A binder that lies across a β-sheet has to satisfy several kinds of chemistry at once. On this target, a bacterial Pleckstrin homology domain-containing protein from Sporosarcina, the strands and neighboring loops mix oily side chains with charged ones and exposed backbone. The problem is to cover the oily patches while giving each buried polar group a partner to replace the water it loses.

The target's sequence: MNNSSDQLLLSLSYISIHRVVDRIEQTHQKSYHTMCLFQDRITTSERSFPLKHVFDVSYRPFSGHTGLFYLHTNEGVFTFEIEEEPEQFILLYKQIQSK

The starting design, an 80-residue helical minibinder: DEEYRNLLREELSEVRAENNPKSLLDLFNDAYTVLYHFTGEEKFRKEAERMGKLVLMNVPRGAVMKMKKEVIEAIEKALQ

Computed backbone of the complex, before any changes:
């Protein structure tokens, strides 16, 4: 029998910045990573957050197409830059957490 | 680049105006996150993470006010 908690429900891309030194120049490059929502957890490329430890998720839009996405956890606030509106991710998270 | 400069100006204004220690810690997290994306400097990502952890703690007001000055100075330097 499949465990429904292992089914990916929704994902969201987020950005990190790298300093790239090429010859005599430094540039900043974006790398894209995936945040995944499951029935019992949220995962990122570096961490897994059990939903029981995630008290809220929220979003602060910038002008244009980017903004900051926040995971409010028992270990503090984790902040991610995203390039899409996370309305569906937030809605589904809240539905899961409400029951 | 211009977008991040405007965001830094907004963060500077909000930090200057805020005096509640718990609200300031949230603003410090935002400010260091924007500084990270504007400058590409890893030290600001680490400071943002540290501020996010401090939100759960009872940080003395005096320490928060020192952090406020440090954040303001960092934003002002980045905008120069």
């Amino acid at each position: 029998m499949n465990n429904s908690s292992d089914q990916l429900l929704l994902s969201l891309s987020y950005i990190s910045i790298h300093r790239v030194v090429d010859r005599i120049e430094q540039t900043h490059q974006k790398s894209y990573h995936t945040m995944c929502l499951f029935q019992d957890r949220i995962t990122t490329s570096e961490r897994s957050f059990p939903l029981k430890h995630v008290f809220d998720v929220s979003y602060r839009p910038f002008s244009g197409h980017t903004g900051l996405f926040y995971l409010h956890t028992n270990e503090g606030v984790f902040t991610f830059e995203i390039e899409e509106e996370p309305e569906q991710f937030i809605l589904l998270y809240k539905q899961i957490q409400s029951k | 680049d211009e977008e991040y400069r405007n965001l830094l100006r907004e963060e500077l204004s909000e930090v200057r105006a805020e005096n509640n220690p718990k609200s300031l810690l949230d603003l410090f997290n935002d400010a260091y996150t924007v500084l990270y994306h504007f400058t590409g400097e890893e030290k600001f990502r680490k400071e943002a993470e540290r501020m996010g952890k401090l939100v759960l703690m009872n940080v003395p007001r005096g320490a928060v006010m020192k952090m406020k000055k440090e954040v303001i100075e960092a934003i002002e330097k980045a905008l120069q």

All structures and outcomes here are computed predictions, with no experiment behind them. Each mutant is made from the working design, meaning the best so far, and compared with it.

## E3I+L56K

Binder E3, in helix 1, hydrogen-bonds to target T66, while L56, in helix 3, rests against target N74, E75 and G76. What happens when they become isoleucine and lysine?

The mutant comes out far behind in the prediction, with no reliable placement on the target. Losing either the hydrogen bond or the leucine's packing could be responsible.

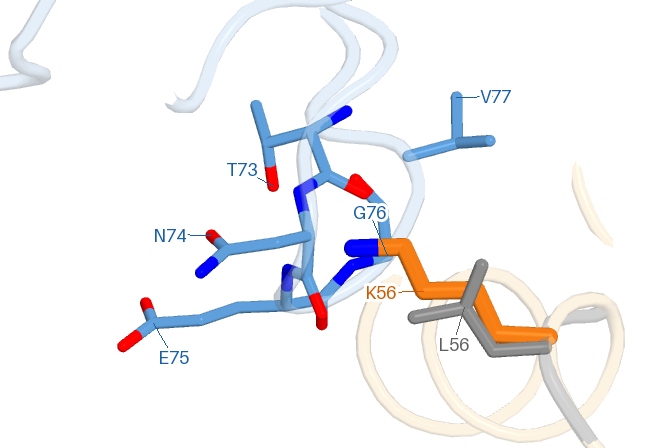
L56K, overlaid on the starting pose, near target T73 through V77, with the old side chain gray, the new one orange and target residues blue. Each close-up shows one of several predicted models, with close polar atoms joined by dashes; the description keeps to bonds found in a majority of the models.

## L7M

Binder L7, in helix 1, leans on target F62. How does a longer, more flexible methionine compare?

The two come out about level in the prediction, so leucine stays. M7 reaches target T66 as well as F62, and binder E3 and Y4 pick up contacts, but these additions bring no clear advantage.

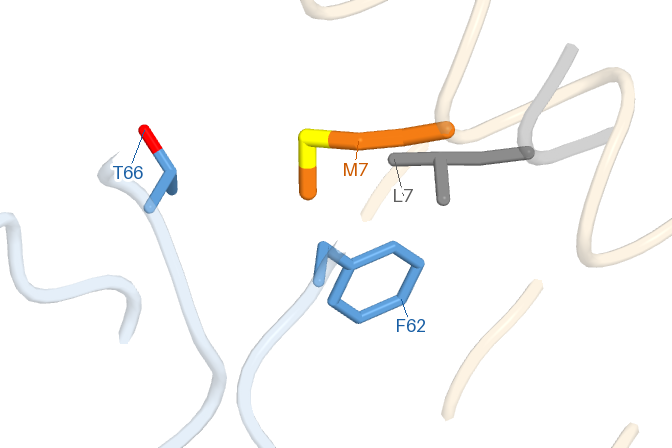
L7M beside target F62 and T66.

## E11L

Binder E11, one turn along helix 1, forms a salt bridge with target R60. What if an uncharged leucine takes its place?

This mutant is expected to be a far stronger binder, and it becomes the working design. L11 packs against target F62, binder L7 now reaches target T66, and binder E3 hydrogen-bonds to the backbone of target H65 and T66. Covering the aromatic ring is probably worth more than the salt bridge, particularly as R60 has other acidic partners on the binder.

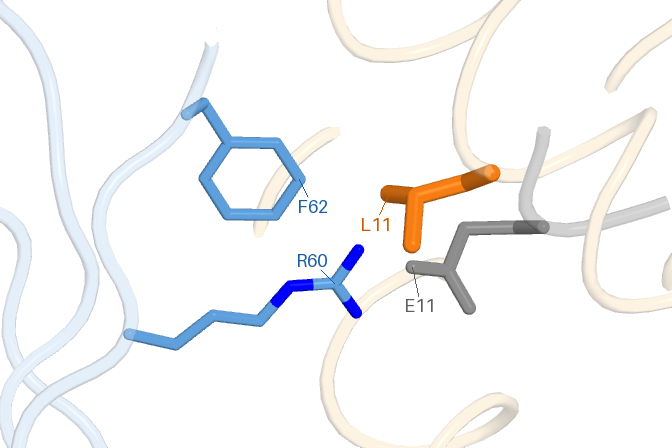
E11L with target R60 and F62.

## L7V+D30N

Binder L7 touches target F62 and T66. In helix 2, D30 pairs with target R60, hydrogen-bonds to Y70 and sits against L68 and Y70. What comes of shortening the first to valine and neutralizing the second to asparagine?

The prediction puts this pair far behind. N30 keeps the L68 and Y70 contacts but loses the salt bridge, V7 reaches only F62, and binder L11 comes off that ring. Both the missing charge and the thinner packing may contribute.

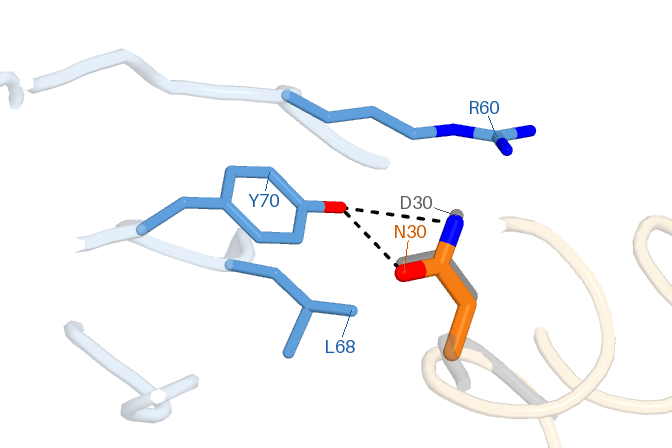
D30N among target R60, L68 and Y70.

## H37R

Binder H37, in helix 2, nestles against target I17 and E81 and hydrogen-bonds to the latter. How does a positively charged arginine fare beside that glutamate?

A much weaker binder is expected, and no dependable bound arrangement emerges. Opposite charges look attractive on paper, but the compact histidine ring probably combines packing and hydrogen bonding in a way the long arginine cannot.

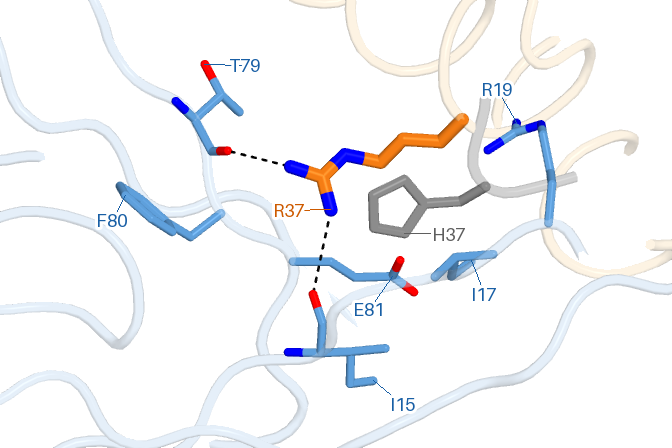
H37R near target I15, I17, R19 and E81.

## G52R

Binder G52, in helix 3, makes a backbone-to-backbone hydrogen bond with target V77. What does adding an arginine side chain do?

It leaves the mutant far behind in the prediction. R52 touches target G76, V77 and F78, but the backbone bond is gone. Having no side chain, glycine likely lets the helix approach the strand closely enough to make that bond.

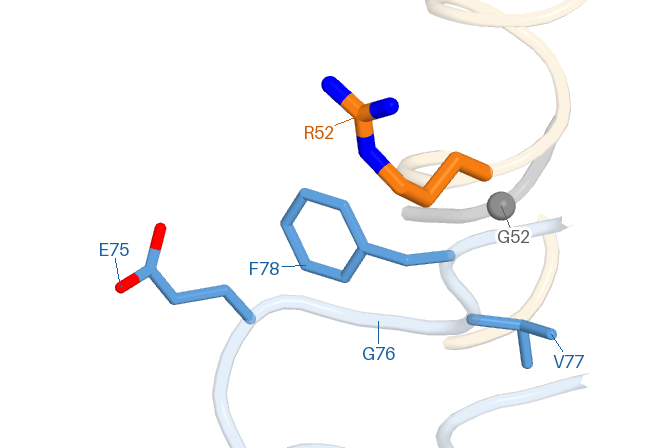
G52R alongside target E75, G76, V77 and F78.

## H37R+R61K

Binder H37 contacts target I17 and E81, whereas R61, in helix 4, has no consistent contact with the target. What if arginine at 37 comes with lysine at 61?

The combination is expected to bind far more weakly, and its position on the target is uncertain. Since H37R alone behaves similarly, it is the likely cause.

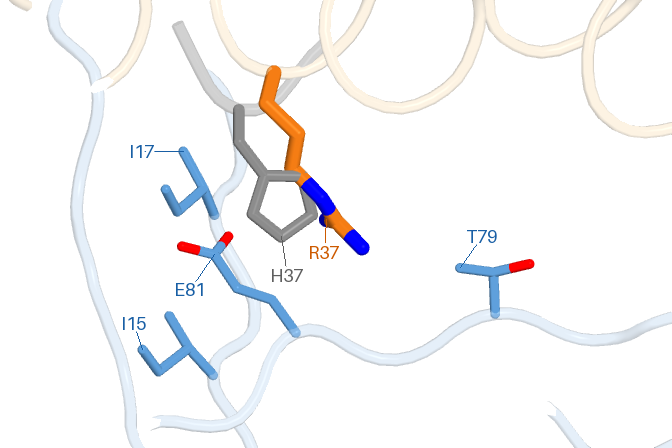
H37R with target I15, I17, T79 and E81.

## E10Q+N29Y

Binder E10 hydrogen-bonds to target S63, and binder N29, in helix 2, to target T79. How does the interface respond to glutamine at 10 and tyrosine at 29?

In the prediction, the mutant falls far behind and has no well-defined pose. Tyrosine may be too bulky for a spot that suits asparagine, though removing the charge at 10 could also matter.

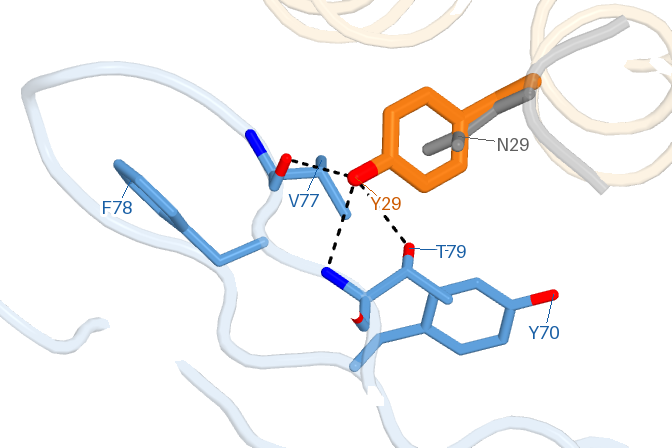
N29Y near target Y70, V77, F78 and T79.

## R45K+G52L

Binder R45, in helix 3, has no lasting partner on the target, while G52 bonds to the backbone of target V77. Where do lysine at 45 and leucine at 52 leave the design?

It is expected to be a much weaker binder. There is no trustworthy pose to inspect, but leucine plausibly obstructs the close approach that glycine allows.

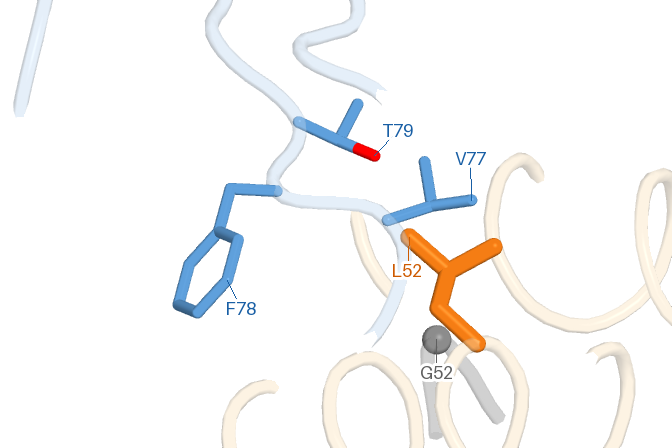
G52L, overlaid on the working design's pose, beside target V77, F78 and T79.

## Y4N+G52H

Binder Y4 lies against target K30 and E81 and hydrogen-bonds to E81. What follows if it becomes asparagine while G52, the partner of target V77, becomes histidine?

The mutant comes out far behind in the prediction, without a convincing docked position. Removing a packing ring at 4 and inserting a ring in the tight space at 52 could each be costly.

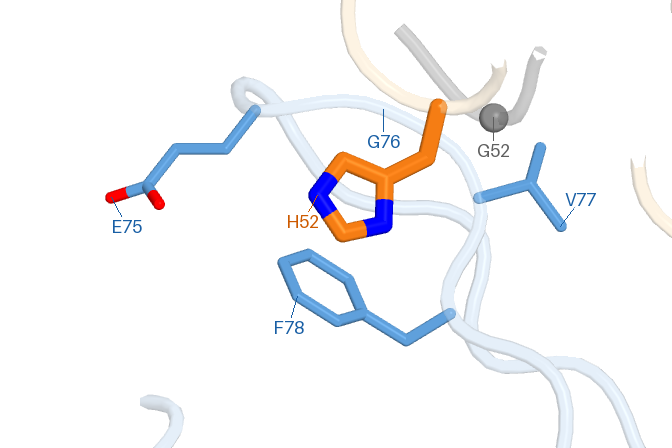
G52H next to target E75, G76, V77 and F78.

## N29I

Binder N29 offers a hydrogen bond to target T79. What is the effect of a similarly sized but nonpolar isoleucine?

The expected result is a weaker binder. I29 packs against target V77 and T79, and binder T33 gains a hydrogen bond to T79, but helix 1 loses contacts with target H65 and T66. The new packing may come at the price of a poorer fit elsewhere.

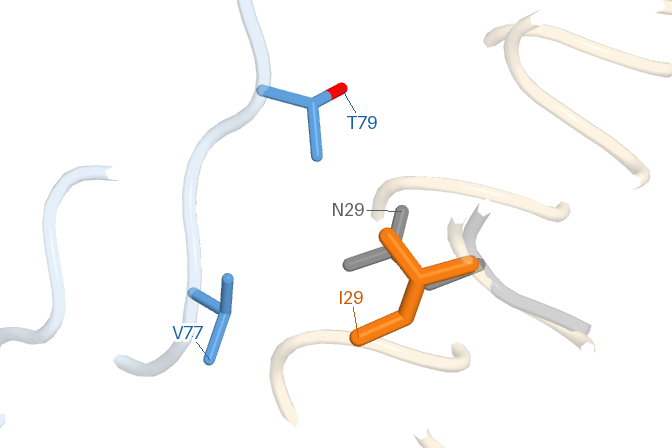
N29I with target V77 and T79.

## E14Q+R45K

Binder E14, in helix 1, forms a salt bridge with target R60, and binder R45 has no regular target contact. How much do the conservative swaps to glutamine and lysine matter?

They put the mutant behind in the prediction. Q14 holds R60 by a hydrogen bond instead, while K45 gains a salt bridge to target E46. The new charge pair may not repay the loss of the old one, although neither mutation is tried alone.

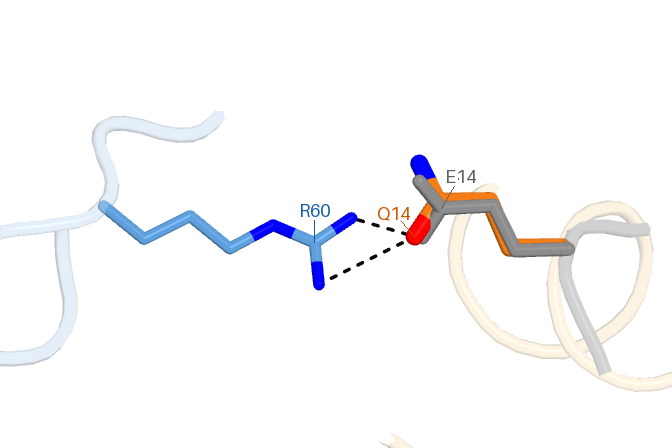
E14Q facing target R60.

## L7Q+G52Y

Binder L7 covers target F62 and T66, and binder G52 meets the backbone of target V77. What happens with a polar glutamine at 7 and a tyrosine at 52?

Far weaker binding is expected, and the binder shifts on the target. Q7 still touches F62 and hydrogen-bonds to T66, while Y52 contacts target H72 and V77 without the backbone bond. Binder N29 also lets go of target T79. Bulk at 52 may drive the movement, but glutamine could share the blame.

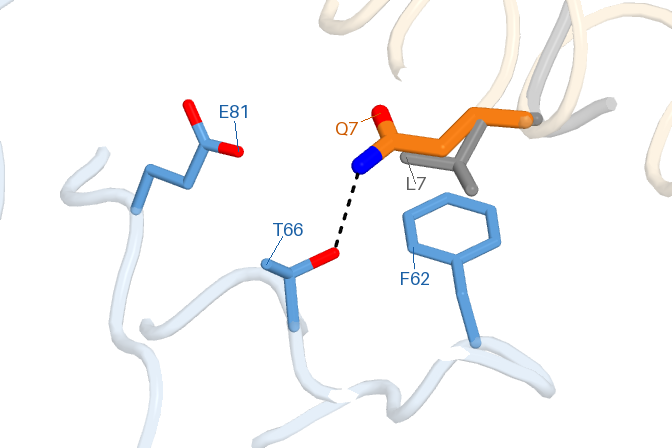
L7Q near target F62, T66 and E81.

## H37V+G52L

Binder H37 engages target I17 and E81, and binder G52 bonds to target V77. How do two hydrophobic replacements, valine and leucine, perform?

This mutant lands far behind in the prediction, also in a shifted pose. V37 keeps I17 and makes a backbone hydrogen bond to target H28, but loses E81. L52 touches V77 without bonding to it. Oily contact seems a poor substitute for the original hydrogen bonds.

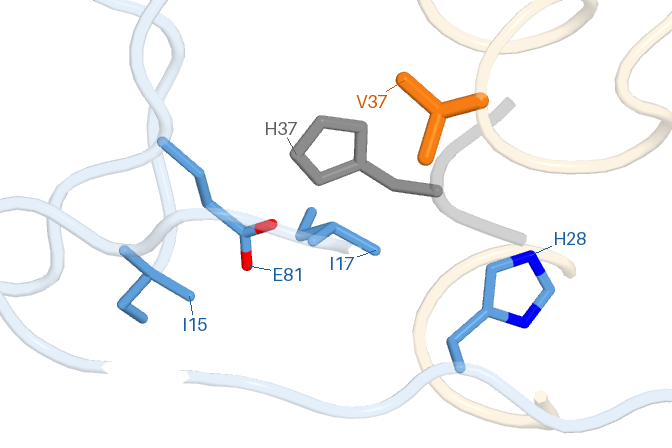
H37V among target I15, I17, H28 and E81.

## L7M+V34I

Binder L7 sits against target F62 and T66, while V34, in helix 2, only grazes target L68. What do methionine at 7 and isoleucine at 34 change?

The pair comes out ahead in the prediction, and both mutations join the working design. M7 keeps the leucine's contacts, I34 packs against L68, and binder E10 gains contact with F62. Isoleucine's extra carbon plausibly fills a small gap. L7M alone makes little difference, but that comparison lacks E11L, so the credit cannot go to V34I with certainty.

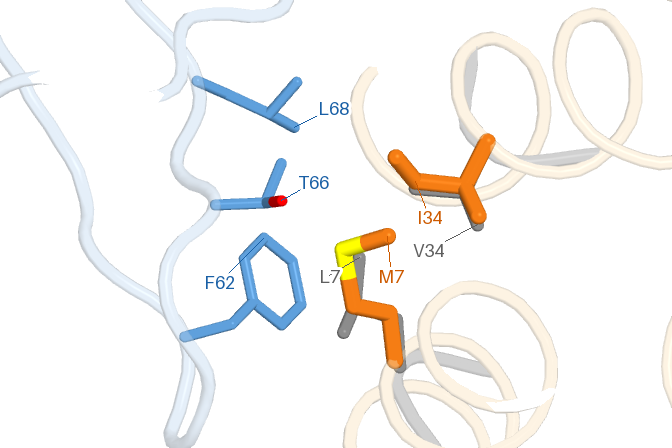
L7M+V34I with target F62, T66 and L68.

## H37N+G52F

Binder H37 touches target I17 and hydrogen-bonds to E81, and binder G52 holds the backbone of target V77. What if 37 stays polar as asparagine while 52 becomes phenylalanine?

The mutant is expected to be a far weaker binder. N37 loses both partners and makes only a backbone hydrogen bond to target H28. F52 rests on target G76 and V77, with the backbone bond missing. Asparagine is probably too short and phenylalanine too large, though their effects cannot be separated.

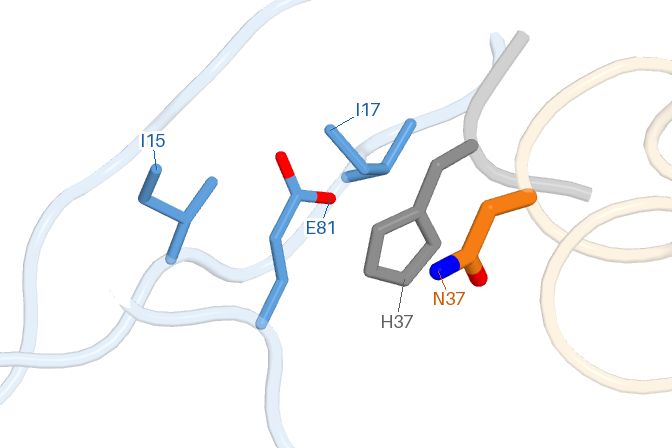
H37N beside target I15, I17 and E81.

## What the predictions favor

The best design of the series carries L7M+E11L+V34I and is expected to be a far stronger binder than the start, with a confidently modelled interface.

Its sequence: DEEYRNMLRELLSEVRAENNPKSLLDLFNDAYTILYHFTGEEKFRKEAERMGKLVLMNVPRGAVMKMKKEVIEAIEKALQ

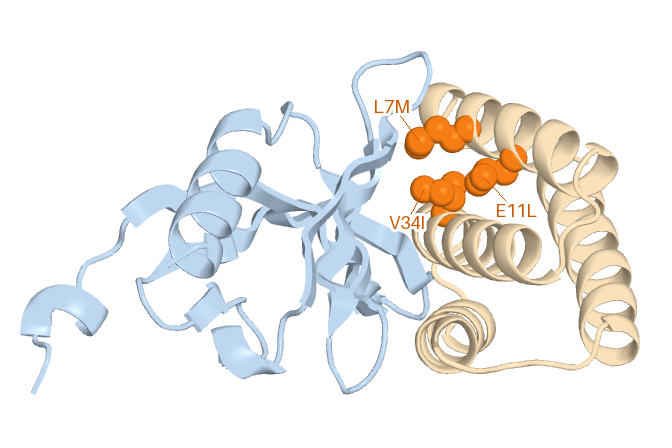
The final complex, with the target pale blue, the binder pale orange and the side chains that differ from the start as orange spheres.

The predictions favor hydrophobic side chains over the target's F62 and L68. Leucine at binder position 11 is the clearest case, supported by methionine at 7 together with isoleucine at 34. Beside that patch, they favor keeping the acidic binder residues E14 and D30 paired with target R60, and binder Y4 against target K30 and E81, although that evidence comes from double mutants.

Elsewhere, size and hydrogen-bond geometry appear to matter most. Binder position 29 does best as a small polar asparagine facing target T79, and 37 as a histidine that reaches both target I17 and E81. Position 52 is best left as glycine, backbone to backbone with target V77, since every mutant with a side chain there comes out far behind in the prediction. The changes to avoid are bulk at 52, a long charged side chain at 37, and trading these hydrogen bonds for extra oily contact.